# Substitutions in a nanobody against PqqD

The target is coenzyme PQQ synthesis protein D (PqqD) from Bacillaceae.

Target sequence: MKMLSVDKLSMETTIVQSPGNIISDMDGETVMISIDNGKYYNLGTIGGHIWKSIKIPITINKLISKLTSEFDVEISECQQEVIPFLEQLLNENIIKIEKGL

Starting nanobody, numbered sequentially along the chain: EVQLVESGGGLVQAGGSLRLFCAASGFTFRNYIFAWLRQAPGKRREWVADISIGGSTNYADSVKDRFTISRDNAKNTVSLQMNSLKPEDTAIYFCARTLGIIDTDDGSPILTAPYWGQGTQVTVSS

This is the structural model for those sequences.
């Protein structure tokens, strides 16, 4: 029996950047090249802020609070956008889950 | 409430032109990347074009030089000008809003947090 995936994101999940990506800021959009994946990423403006905010491990709850204060958006709307974005980045292995201390 | 409403579809003869519009509301338009995708009968949804926040554009090889994506931040609209239409362009066309795009230069890009419109039908008769 295969173990269930533990990559499910919750508000208490801690995330951080994976190493090995090349980052450029192009007129407020964050552009990234993953050497390991051989892929090009345009994270946009909001995605770029998310990326920069997870340079040091942070819980999704705290990330949401930071973003809502910066972008004047409702918490529920922020969750609806940020969670799928993080899940896609996690699937690409350019971010990772920290399992706590 | 986030909304994307596509319009401008219809029936057109091969060689003709159409202009699609995507009206956006309920969010800060200038903070997002936009794309057009299409779904032909019996096929998977495929990427057609995208436009970055700074206005940089990318196109699928099948539509390059015939289609032009544009955005108007003042009117909160995305447009797709489609020229020299072929029967193969027959599809439902979807406007999408996204935070980011992965691998946009050489293949089918992935939209990292897409929100989709309902689509508009384009039918090109021979």
């Amino acid at each position: 029996m295969k173990m269930l995936s533990v990559d499910k994101l919750s508000m208490e999940t801690t995330i951080v950047q994976s190493p090995g990506n090349i980052i450029s800021d192009m007129d407020g959009e964050t552009v990234m090249i993953s050497i390991d994946n051989g892929k090009y990423y345009n994270l946009g403006t909001i995605g770029g802020h998310i990326w920069k905010s997870i340079k040091i491990p942070i819980t999704i709850n705290k990330l949401i609070s930071k973003l809502t204060s910066e972008f004047d958006v409702e918490i529920s709307e922020c969750q609806q956008e940020v969670i799928p974005f993080l899940e896609q980045l996690l699937n690409e292995n350019i971010i990772k889950i920290e399992k706590g201390l | 409430e986030v909304q994307l409403v596509e319009s401008g579809g219809g029936l057109v003869q091969a060689g003709g032109s159409l202009r699609l519009f995507c009206a956006a509301s309920g969010f800060t338009f200038r903070n997002y990347i936009f794309a057009w995708l299409r779904q032909a009968p019996g096929k998977r949804r495929e990427w057609v074009a995208d436009i970055s926040i700074g206005g940089s554009t990318n196109y699928a090889d099948s539509v390059k030089d015939r289609f032009t994506i544009s955005r108007d931040n003042a009117k909160n609209t995305v447009s797709l000008q489609m020229n020299s239409l072929k029967p193969e362009d027959t599809a439902i066309y979807f406007c999408a809003r996204t935070l980011g795009i992965i691998d946009t230069d050489d293949g089918s890009p992935i939209l990292t947090a897409p929100y989709w419109g309902q689509g508009t039908q384009v039918t090109v008769s021979s």

All structures and effects described here come from computational prediction and assessment of the interface, not from experiment.

## I53L

The starting nanobody is the first reference. Its Ile53, in CDR2, rests against target Glu29, Gly44 and Thr45 and makes a backbone hydrogen bond to Glu29.

Leucine is predicted to be very harmful, so Ile53 stays. The variant cannot be placed reliably on PqqD. Since the two side chains match in size and are both hydrophobic, shape probably matters here: isoleucine branches closer to the backbone.

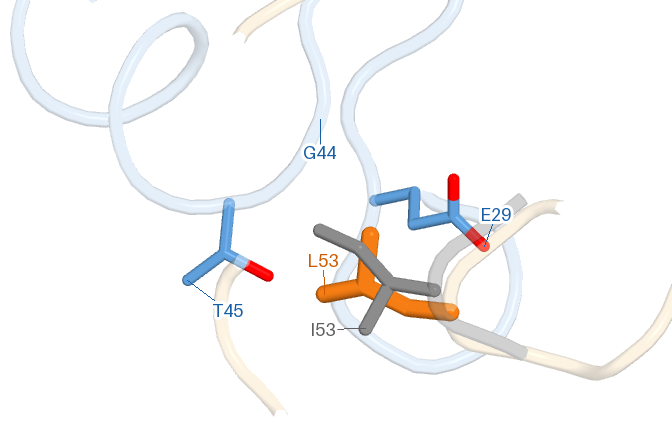
I53L beside target Glu29, Gly44 and Thr45, with the old side chain gray, the new one orange and target residues blue. Here and below, any dashes link polar atoms that lie close in one sampled model; a bond that most other predictions lack is treated as absent in the text.

## D105P

Nanobody Asp105, in CDR3, has no consistent contact with the target.

Proline gives a predicted gain and enters the reference. It grazes target Gly38 and Lys39, while nanobody Leu99 gains contact with target Glu81. With so little direct contact, proline may help by restricting the loop's backbone to a suitable shape.

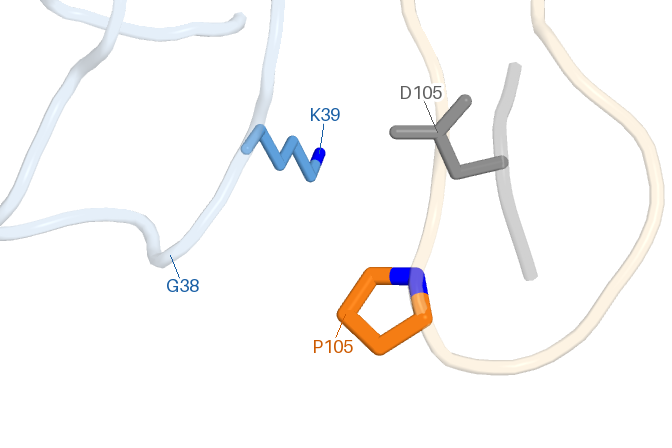
D105P near target Gly38 and Lys39, with the old binder laid onto the new pose.

## Y32V, L99R and I102H

In CDR1, Tyr32 contacts target Ile46 and Glu81, hydrogen bonding to the latter. In CDR3, Leu99 lies against target Ile46, Glu81 and Phe85, and Ile102 against target Lys39, Tyr41, Gln88 and Glu92.

The combination ranks far worse and is discarded. No dependable binding arrangement emerges. Putting a charged arginine beside hydrophobic Ile46 and Phe85 could be costly, but any of the three substitutions may be responsible.

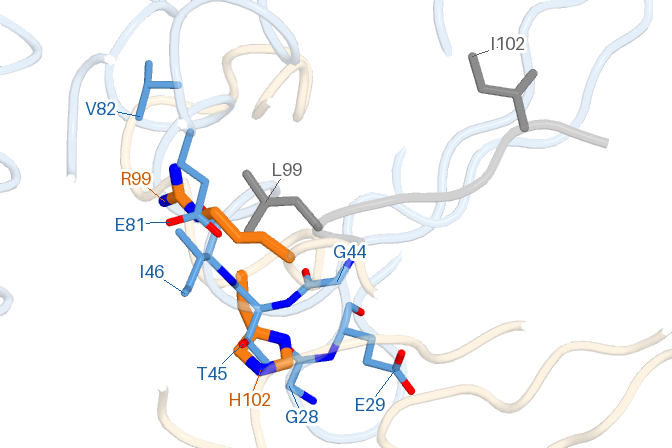
L99R and I102H laid onto the earlier pose, with target residues including Ile46, Glu81 and Val82.

## S52R, I101V and D103V

Ser52, in CDR2, lightly contacts target Glu29 and Asn42. In CDR3, Ile101 and Asp103 hydrogen bond backbone to backbone with target strand residues Asn42 and Tyr40, respectively; Asp103 also leans on Tyr40.

The predicted loss is large, and the reference stands. Both valines preserve the backbone pairing, while Arg52 only brushes target Glu29, Tyr40 and Asn42. Nanobody Ile33 loses target Asn42, and nanobody Ile110 loses target Gln88. Arginine may crowd its neighbors, although its effect is not isolated.

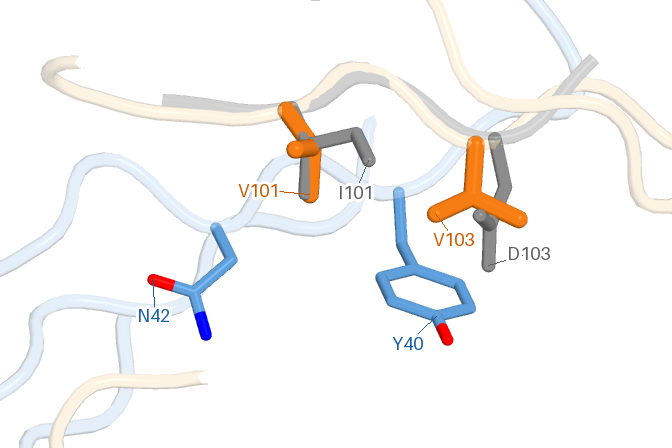
I101V and D103V with target Tyr40 and Asn42.

## N31D, I33T and S52T

CDR1 residues Asn31 and Ile33 touch target Ile46 and Asn42, respectively. Nanobody Ser52 sits at the edge of target Glu29 and Asn42.

This set is predicted to destabilize the complex and is dropped. Asp31 still meets Ile46 and Thr52 keeps serine's light contacts, but Thr33 leaves Asn42 and only skims Glu29. Nanobody Ile53 loses its backbone bond to Glu29, and CDR3 exchanges packing against target Gln88 for backbone hydrogen bonds. Reduced hydrophobic packing may contribute to the loss.

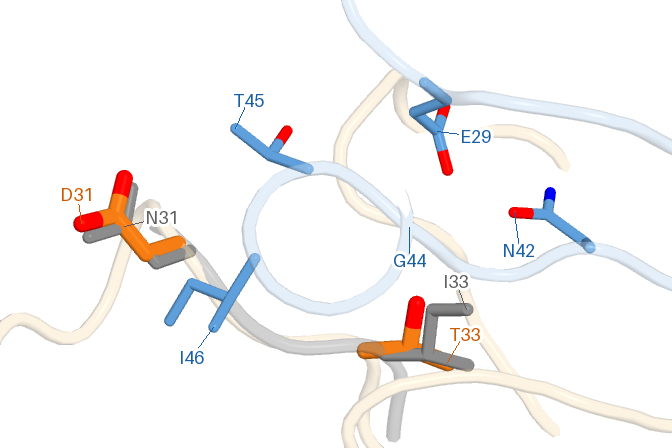
N31D and I33T with target Glu29, Asn42, Gly44, Thr45 and Ile46.

## I102Y

Nanobody Ile102 fits between Lys39 and Tyr41 on the target's strand and Gln88 and Glu92 on its helix.

Tyrosine alone causes a large predicted loss, so isoleucine is retained. The variant has no trustworthy placement from which to read contacts. A rigid ring tipped with a hydroxyl may fit this space poorly.

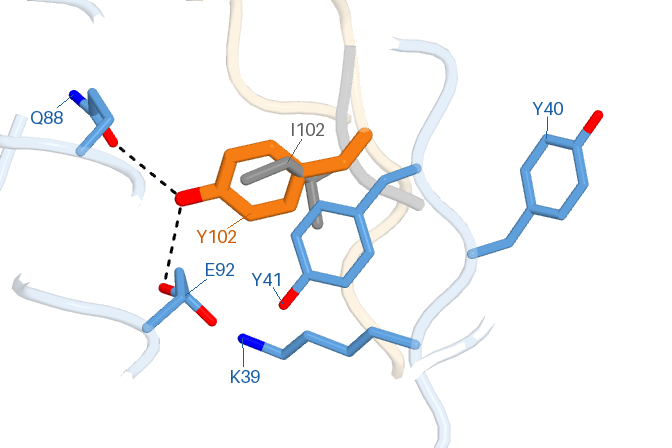
I102Y among target Lys39, Tyr40, Tyr41, Gln88 and Glu92.

## G54Q, T104D and P114R

Gly54, in CDR2, makes a backbone hydrogen bond to target Glu29. In CDR3, Thr104 just reaches target Lys39, and Pro114 has no lasting contact.

Together these substitutions are predicted to stabilize the complex, and all join the reference. Gln54 keeps the backbone bond, lies against target Asp27 and Glu29, and hydrogen bonds to the Asp27 backbone. Asp104 forms a salt bridge with target Lys2, and Arg114 meets target Gln80.

Nanobody Arg97 also gains a salt bridge with target Glu77, although nanobody Tyr32 and Ala113 release target Glu81 and Phe85, respectively. The broader polar network probably outweighs those losses, but no single substitution can take the credit.

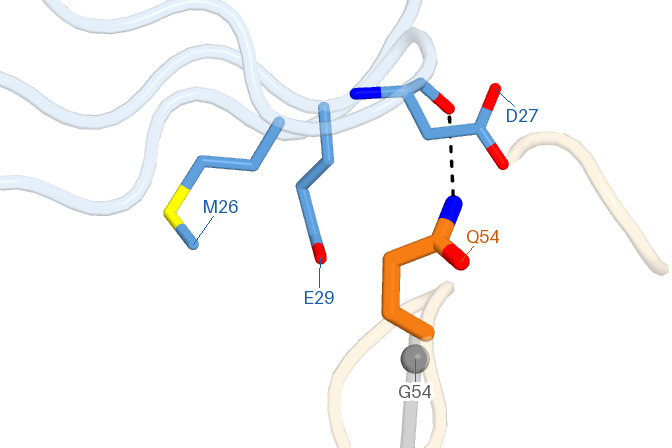
G54Q with target Met26, Asp27 and Glu29.

## N31I, I33R and I53H

Nanobody Asn31 contacts target Ile46, while the nanobody's Ile33 meets target Asn42 and its Ile53 covers target Glu29, Gly44 and Thr45.

The variant is predicted to be strongly harmful and is set aside. Its position on the target is uncertain. Histidine may fail the shape requirement suggested by I53L, though the other substitutions could also contribute.

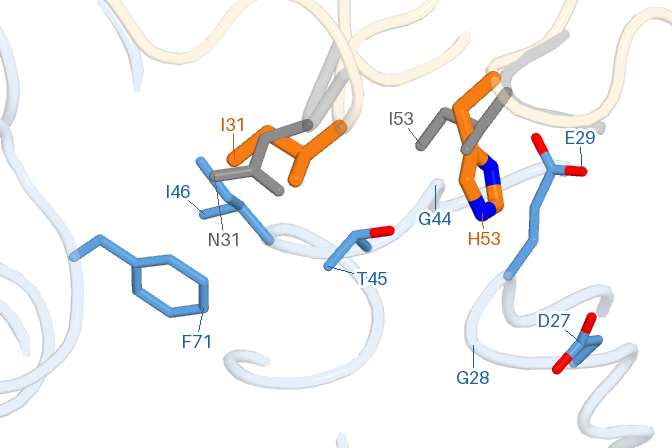
N31I and I53H laid onto the earlier pose, with target residues including Glu29, Thr45, Ile46 and Phe71.

## S52H and D103N

In this reference, nanobody Ser52 hydrogen bonds to target Glu29. Nanobody Asp103 rests on target Tyr40 and pairs with its backbone.

The pair ranks far worse, leaving the reference unchanged. His52 hydrogen bonds to target Glu29 and Asn42, and Asn103 adds a bond to the Tyr40 backbone. However, nanobody Ile33, Gln54 and Ile110 lose packing against target Asn42, Glu29 and Gln88, respectively. As with arginine, a larger residue at 52 may disturb the surrounding fit more than extra hydrogen bonds can repay.

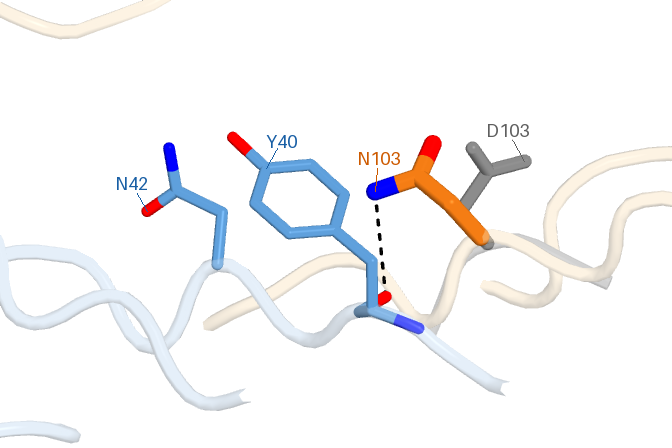
D103N with target Tyr40 and Asn42.

## I110E

Ile110, in CDR3, lies against target Lys2 and Gln88.

Glutamate is predicted to be harmful and is not kept. Its negative charge sits near target Glu92, making repulsion a likely cause. Packing elsewhere in CDR3 against target Glu77, Val82 and Pro84 also disappears.

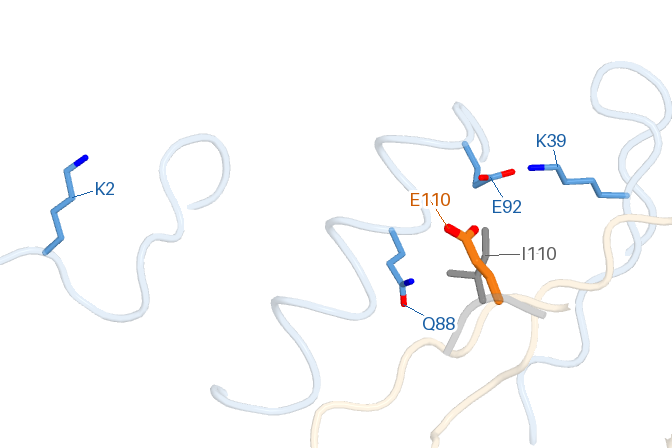
I110E with target Lys2, Lys39, Gln88 and Glu92.

## I53T, Q54G and R114P

Nanobody Ile53 covers target Glu29, Gly44 and Thr45. The other substitutions restore starting residues, removing Gln54 from target Asp27 and Glu29, and Arg114 from target Gln80.

The result is a predicted loss, and the reference holds. Thr53 hydrogen bonds to Glu29 and Thr45 but no longer packs against Gly44 or Thr45. Gly54 scarcely reaches Glu29, and Pro114 makes no stable contact. Nanobody Tyr32 and Ala113 recover their earlier contacts, while Arg97 loses its bridge to target Glu77. The reversions could explain the loss, so threonine's own effect remains unclear.

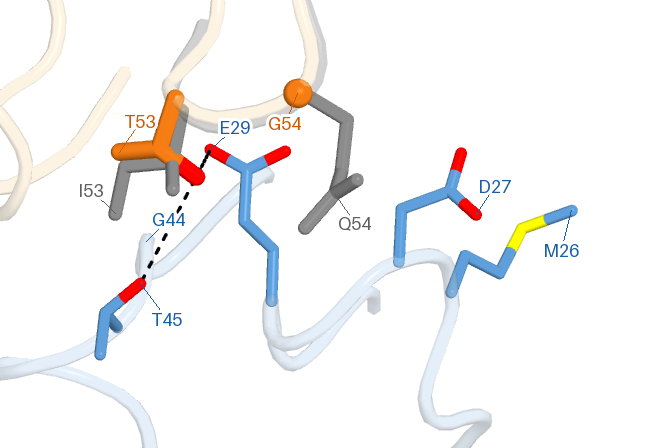
I53T and Q54G with target Met26, Asp27, Glu29, Gly44 and Thr45.

## Y32W, D104Y and T112S

On the nanobody, Tyr32 touches target Ile46, Asp104 forms a salt bridge with target Lys2, and CDR3 residue Thr112 sits against target Pro84 and Gln88.

These substitutions are predicted to destabilize the complex greatly, and none is kept. No reliable arrangement is found. Added bulk at 32, lost charge at 104 and a missing methyl group at 112 are all plausible causes that this variant cannot separate.

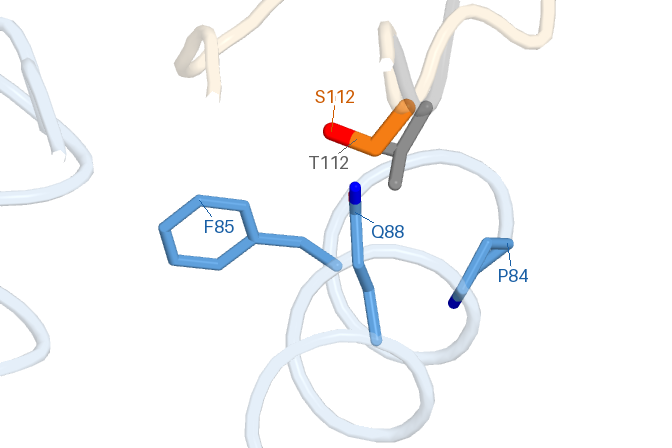
T112S with target Pro84, Phe85 and Gln88.

## I53M, I101E and Y115N

Nanobody Ile53 occupies its site at target Glu29, Gly44 and Thr45. In CDR3, Ile101 pairs with the backbone of target Asn42, while Tyr115 contacts target Glu77 and Glu81 and hydrogen bonds to target Gln80.

A large predicted loss rules out this set. The modelled complex is too uncertain to interpret. Methionine lacks isoleucine's branch, glutamate adds charge and asparagine removes an aromatic surface; any of these might impair the fit.

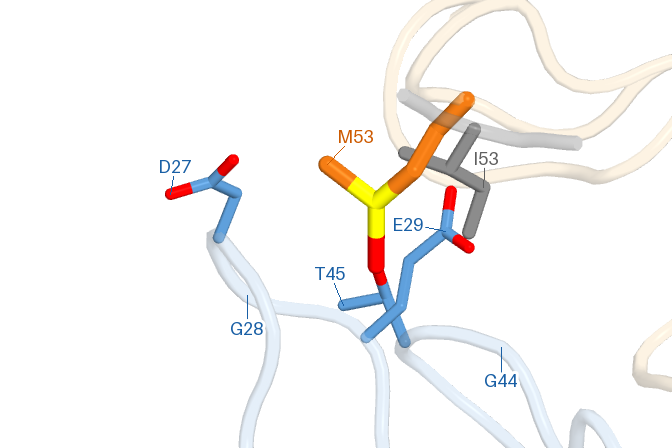
I53M with target Asp27, Gly28, Glu29, Gly44 and Thr45.

## N31Y and D103T

Nanobody Asn31 rests on target Ile46, and nanobody Asp103 meets target Tyr40 through both packing and backbone pairing.

This variant ranks better and becomes the reference. Tyr31 spans target Ile46 and Phe71, Thr103 preserves the backbone bond, and nanobody Asp104 gains contact with target Lys39. An aromatic ring covering more hydrophobic surface is a plausible explanation, although threonine's preference for an extended backbone may help too.

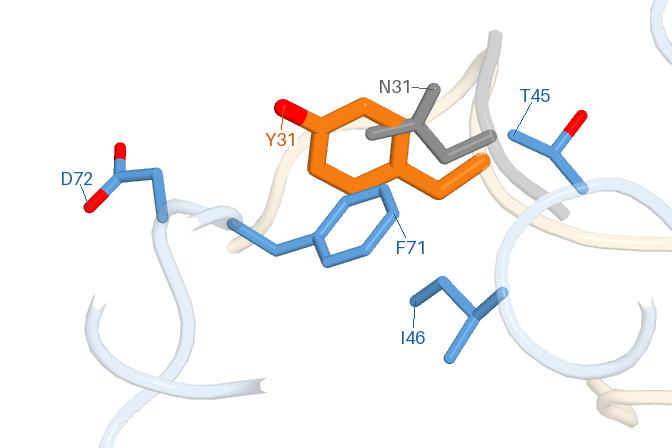
N31Y with target Thr45, Ile46, Phe71 and Asp72.

## Q54K and I102W

Nanobody Gln54 hydrogen bonds to the backbone of target Asp27 and also contacts target Glu29. Nanobody Ile102 sits among target Lys39, Tyr41, Gln88 and Glu92.

The pair is predicted to be harmful and is dropped. Lys54 replaces the Asp27 backbone bond with a salt bridge. Trp102 keeps Tyr41 and Gln88 but trades Lys39 and Glu92 for target Phe85 and Leu89. Nanobody Arg114 loses a hydrogen bond to the target Gln80 backbone. Altered CDR3 packing may outweigh the new charge pair, or lysine may simply suit its site less well.

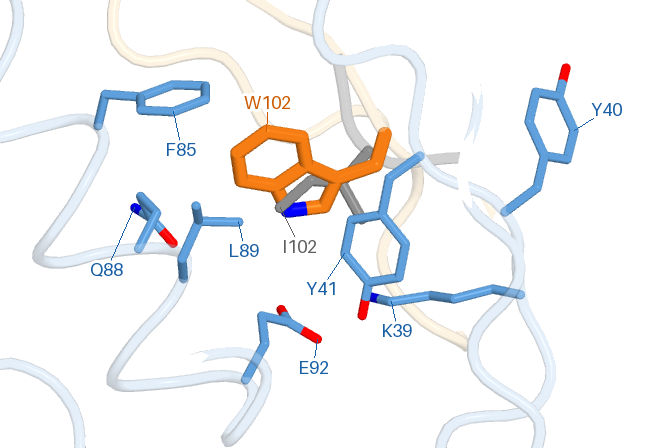
I102W with target Lys39, Tyr40, Tyr41, Phe85, Gln88, Leu89 and Glu92.

## Y32N, I53G and I102W

The nanobody's Tyr32 contacts target Ile46, its Ile53 covers target Glu29, Gly44 and Thr45, and its Ile102 bridges the target's strand and helix.

The variant ranks far worse and is not adopted. The nanobody shifts on the target, leaving Asn32 in faint contact with target Glu81 and Gly53 with Glu29. Trp102 meets target Tyr41, Gln88 and Glu92, and nanobody Arg97 loses its bridge to target Glu77. Shrinking two packing side chains probably removes support for the original orientation.

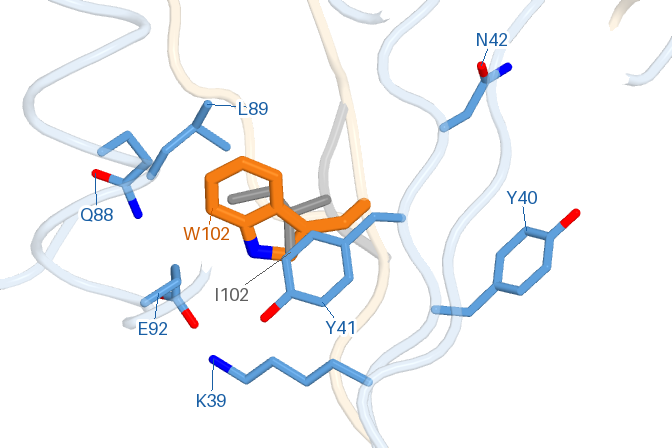
I102W with target Lys39, Tyr40, Tyr41, Asn42, Gln88, Leu89 and Glu92.

## Y31N, Q54G and D106G

Nanobody Tyr31 lies across target Ile46 and Phe71, and nanobody Gln54 engages target Asp27 and Glu29. Asp106, in CDR3, has no regular partner on the target.

This combination brings a predicted loss, so the reference remains. Asn31 reaches only Ile46, Gly54 retains only the backbone bond to Glu29, and Gly106 gains no contact. The result is consistent with useful roles for Tyr31 and Gln54, though extra loop flexibility from Gly106 could also be costly.

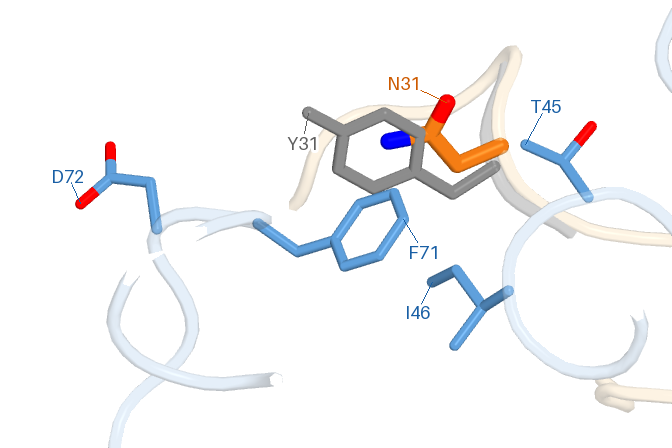
Y31N with target Thr45, Ile46, Phe71 and Asp72.

## T98V, I110T and T112V

All three positions lie in CDR3. Thr98 grazes target Glu81, Ile110 contacts target Gln88, and Thr112 meets target Pro84 and Gln88.

The set is predicted to be helpful and is carried forward. Val112 settles against target Phe85, while Val98 and Thr110 make no persistent contact. Nearby, nanobody Asp104 forms a salt bridge with target Lys39, and nanobody Thr103 and Pro105 pack against target Tyr40 and Gly38, respectively. The gain may reflect valine's hydrophobic match to Phe85, a better-seated loop, or both.

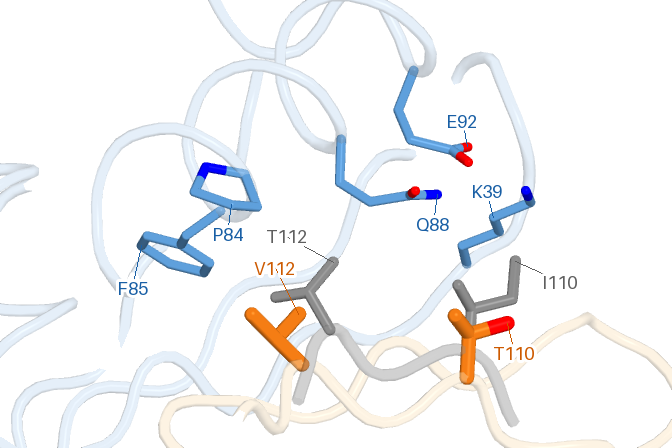
T112V and I110T with target Lys39, Pro84, Phe85, Gln88 and Glu92.

## The resulting design and what PqqD favors

The best design carries N31Y, G54Q, T98V, D103T, T104D, D105P, I110T, T112V and P114R. It ranks far better than the starting nanobody, and its interface is predicted with confidence.

Its sequence: EVQLVESGGGLVQAGGSLRLFCAASGFTFRYYIFAWLRQAPGKRREWVADISIQGSTNYADSVKDRFTISRDNAKNTVSLQMNSLKPEDTAIYFCARVLGIITDPDGSPTLVARYWGQGTQVTVSS

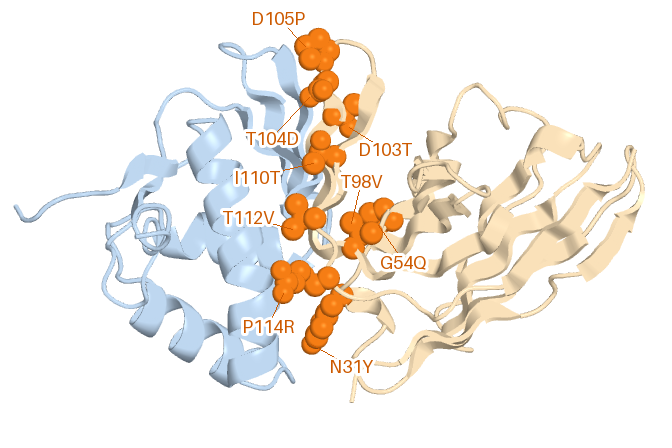
The whole final complex, with the target pale blue, the binder pale orange and side chains that differ from the start as orange spheres.

The predictions favor a CDR3 that pairs its backbone at 101 and 103 with target Asn42 and Tyr40, with proline nearby at 105. Branched hydrophobic residues surround this pairing: Ile102 between the target's strand and helix, Leu99 against target Ile46 and Phe85, and Val112 against Phe85. Nanobody Ile33 covers target Asn42, and nanobody Ile53 fits over target Gly44 and Thr45. The evidence for isoleucine is clearest at 53 and 102, where single substitutions cause large predicted losses.

Around that core, the favored design places aromatic Tyr31 and Tyr32 on target Ile46, with Tyr31 extending to target Phe71. Small Ser52 and neutral, polar Gln54 hydrogen bond to the target's Asp27–Glu29 segment. Nanobody Arg97 complements target Glu77 and Glu81, nanobody Asp104 complements target Lys39, and nanobody Arg114 reaches the target Gln80 backbone. These preferences are less certain because they rest on combined substitutions or modelled contacts alone.

The predictions argue against negative charge at 110 near target Glu92, against reshaping Ile53 or Ile102 and, more tentatively, against enlarging Ser52. They favor adding polar contacts while keeping the central hydrophobic packing intact.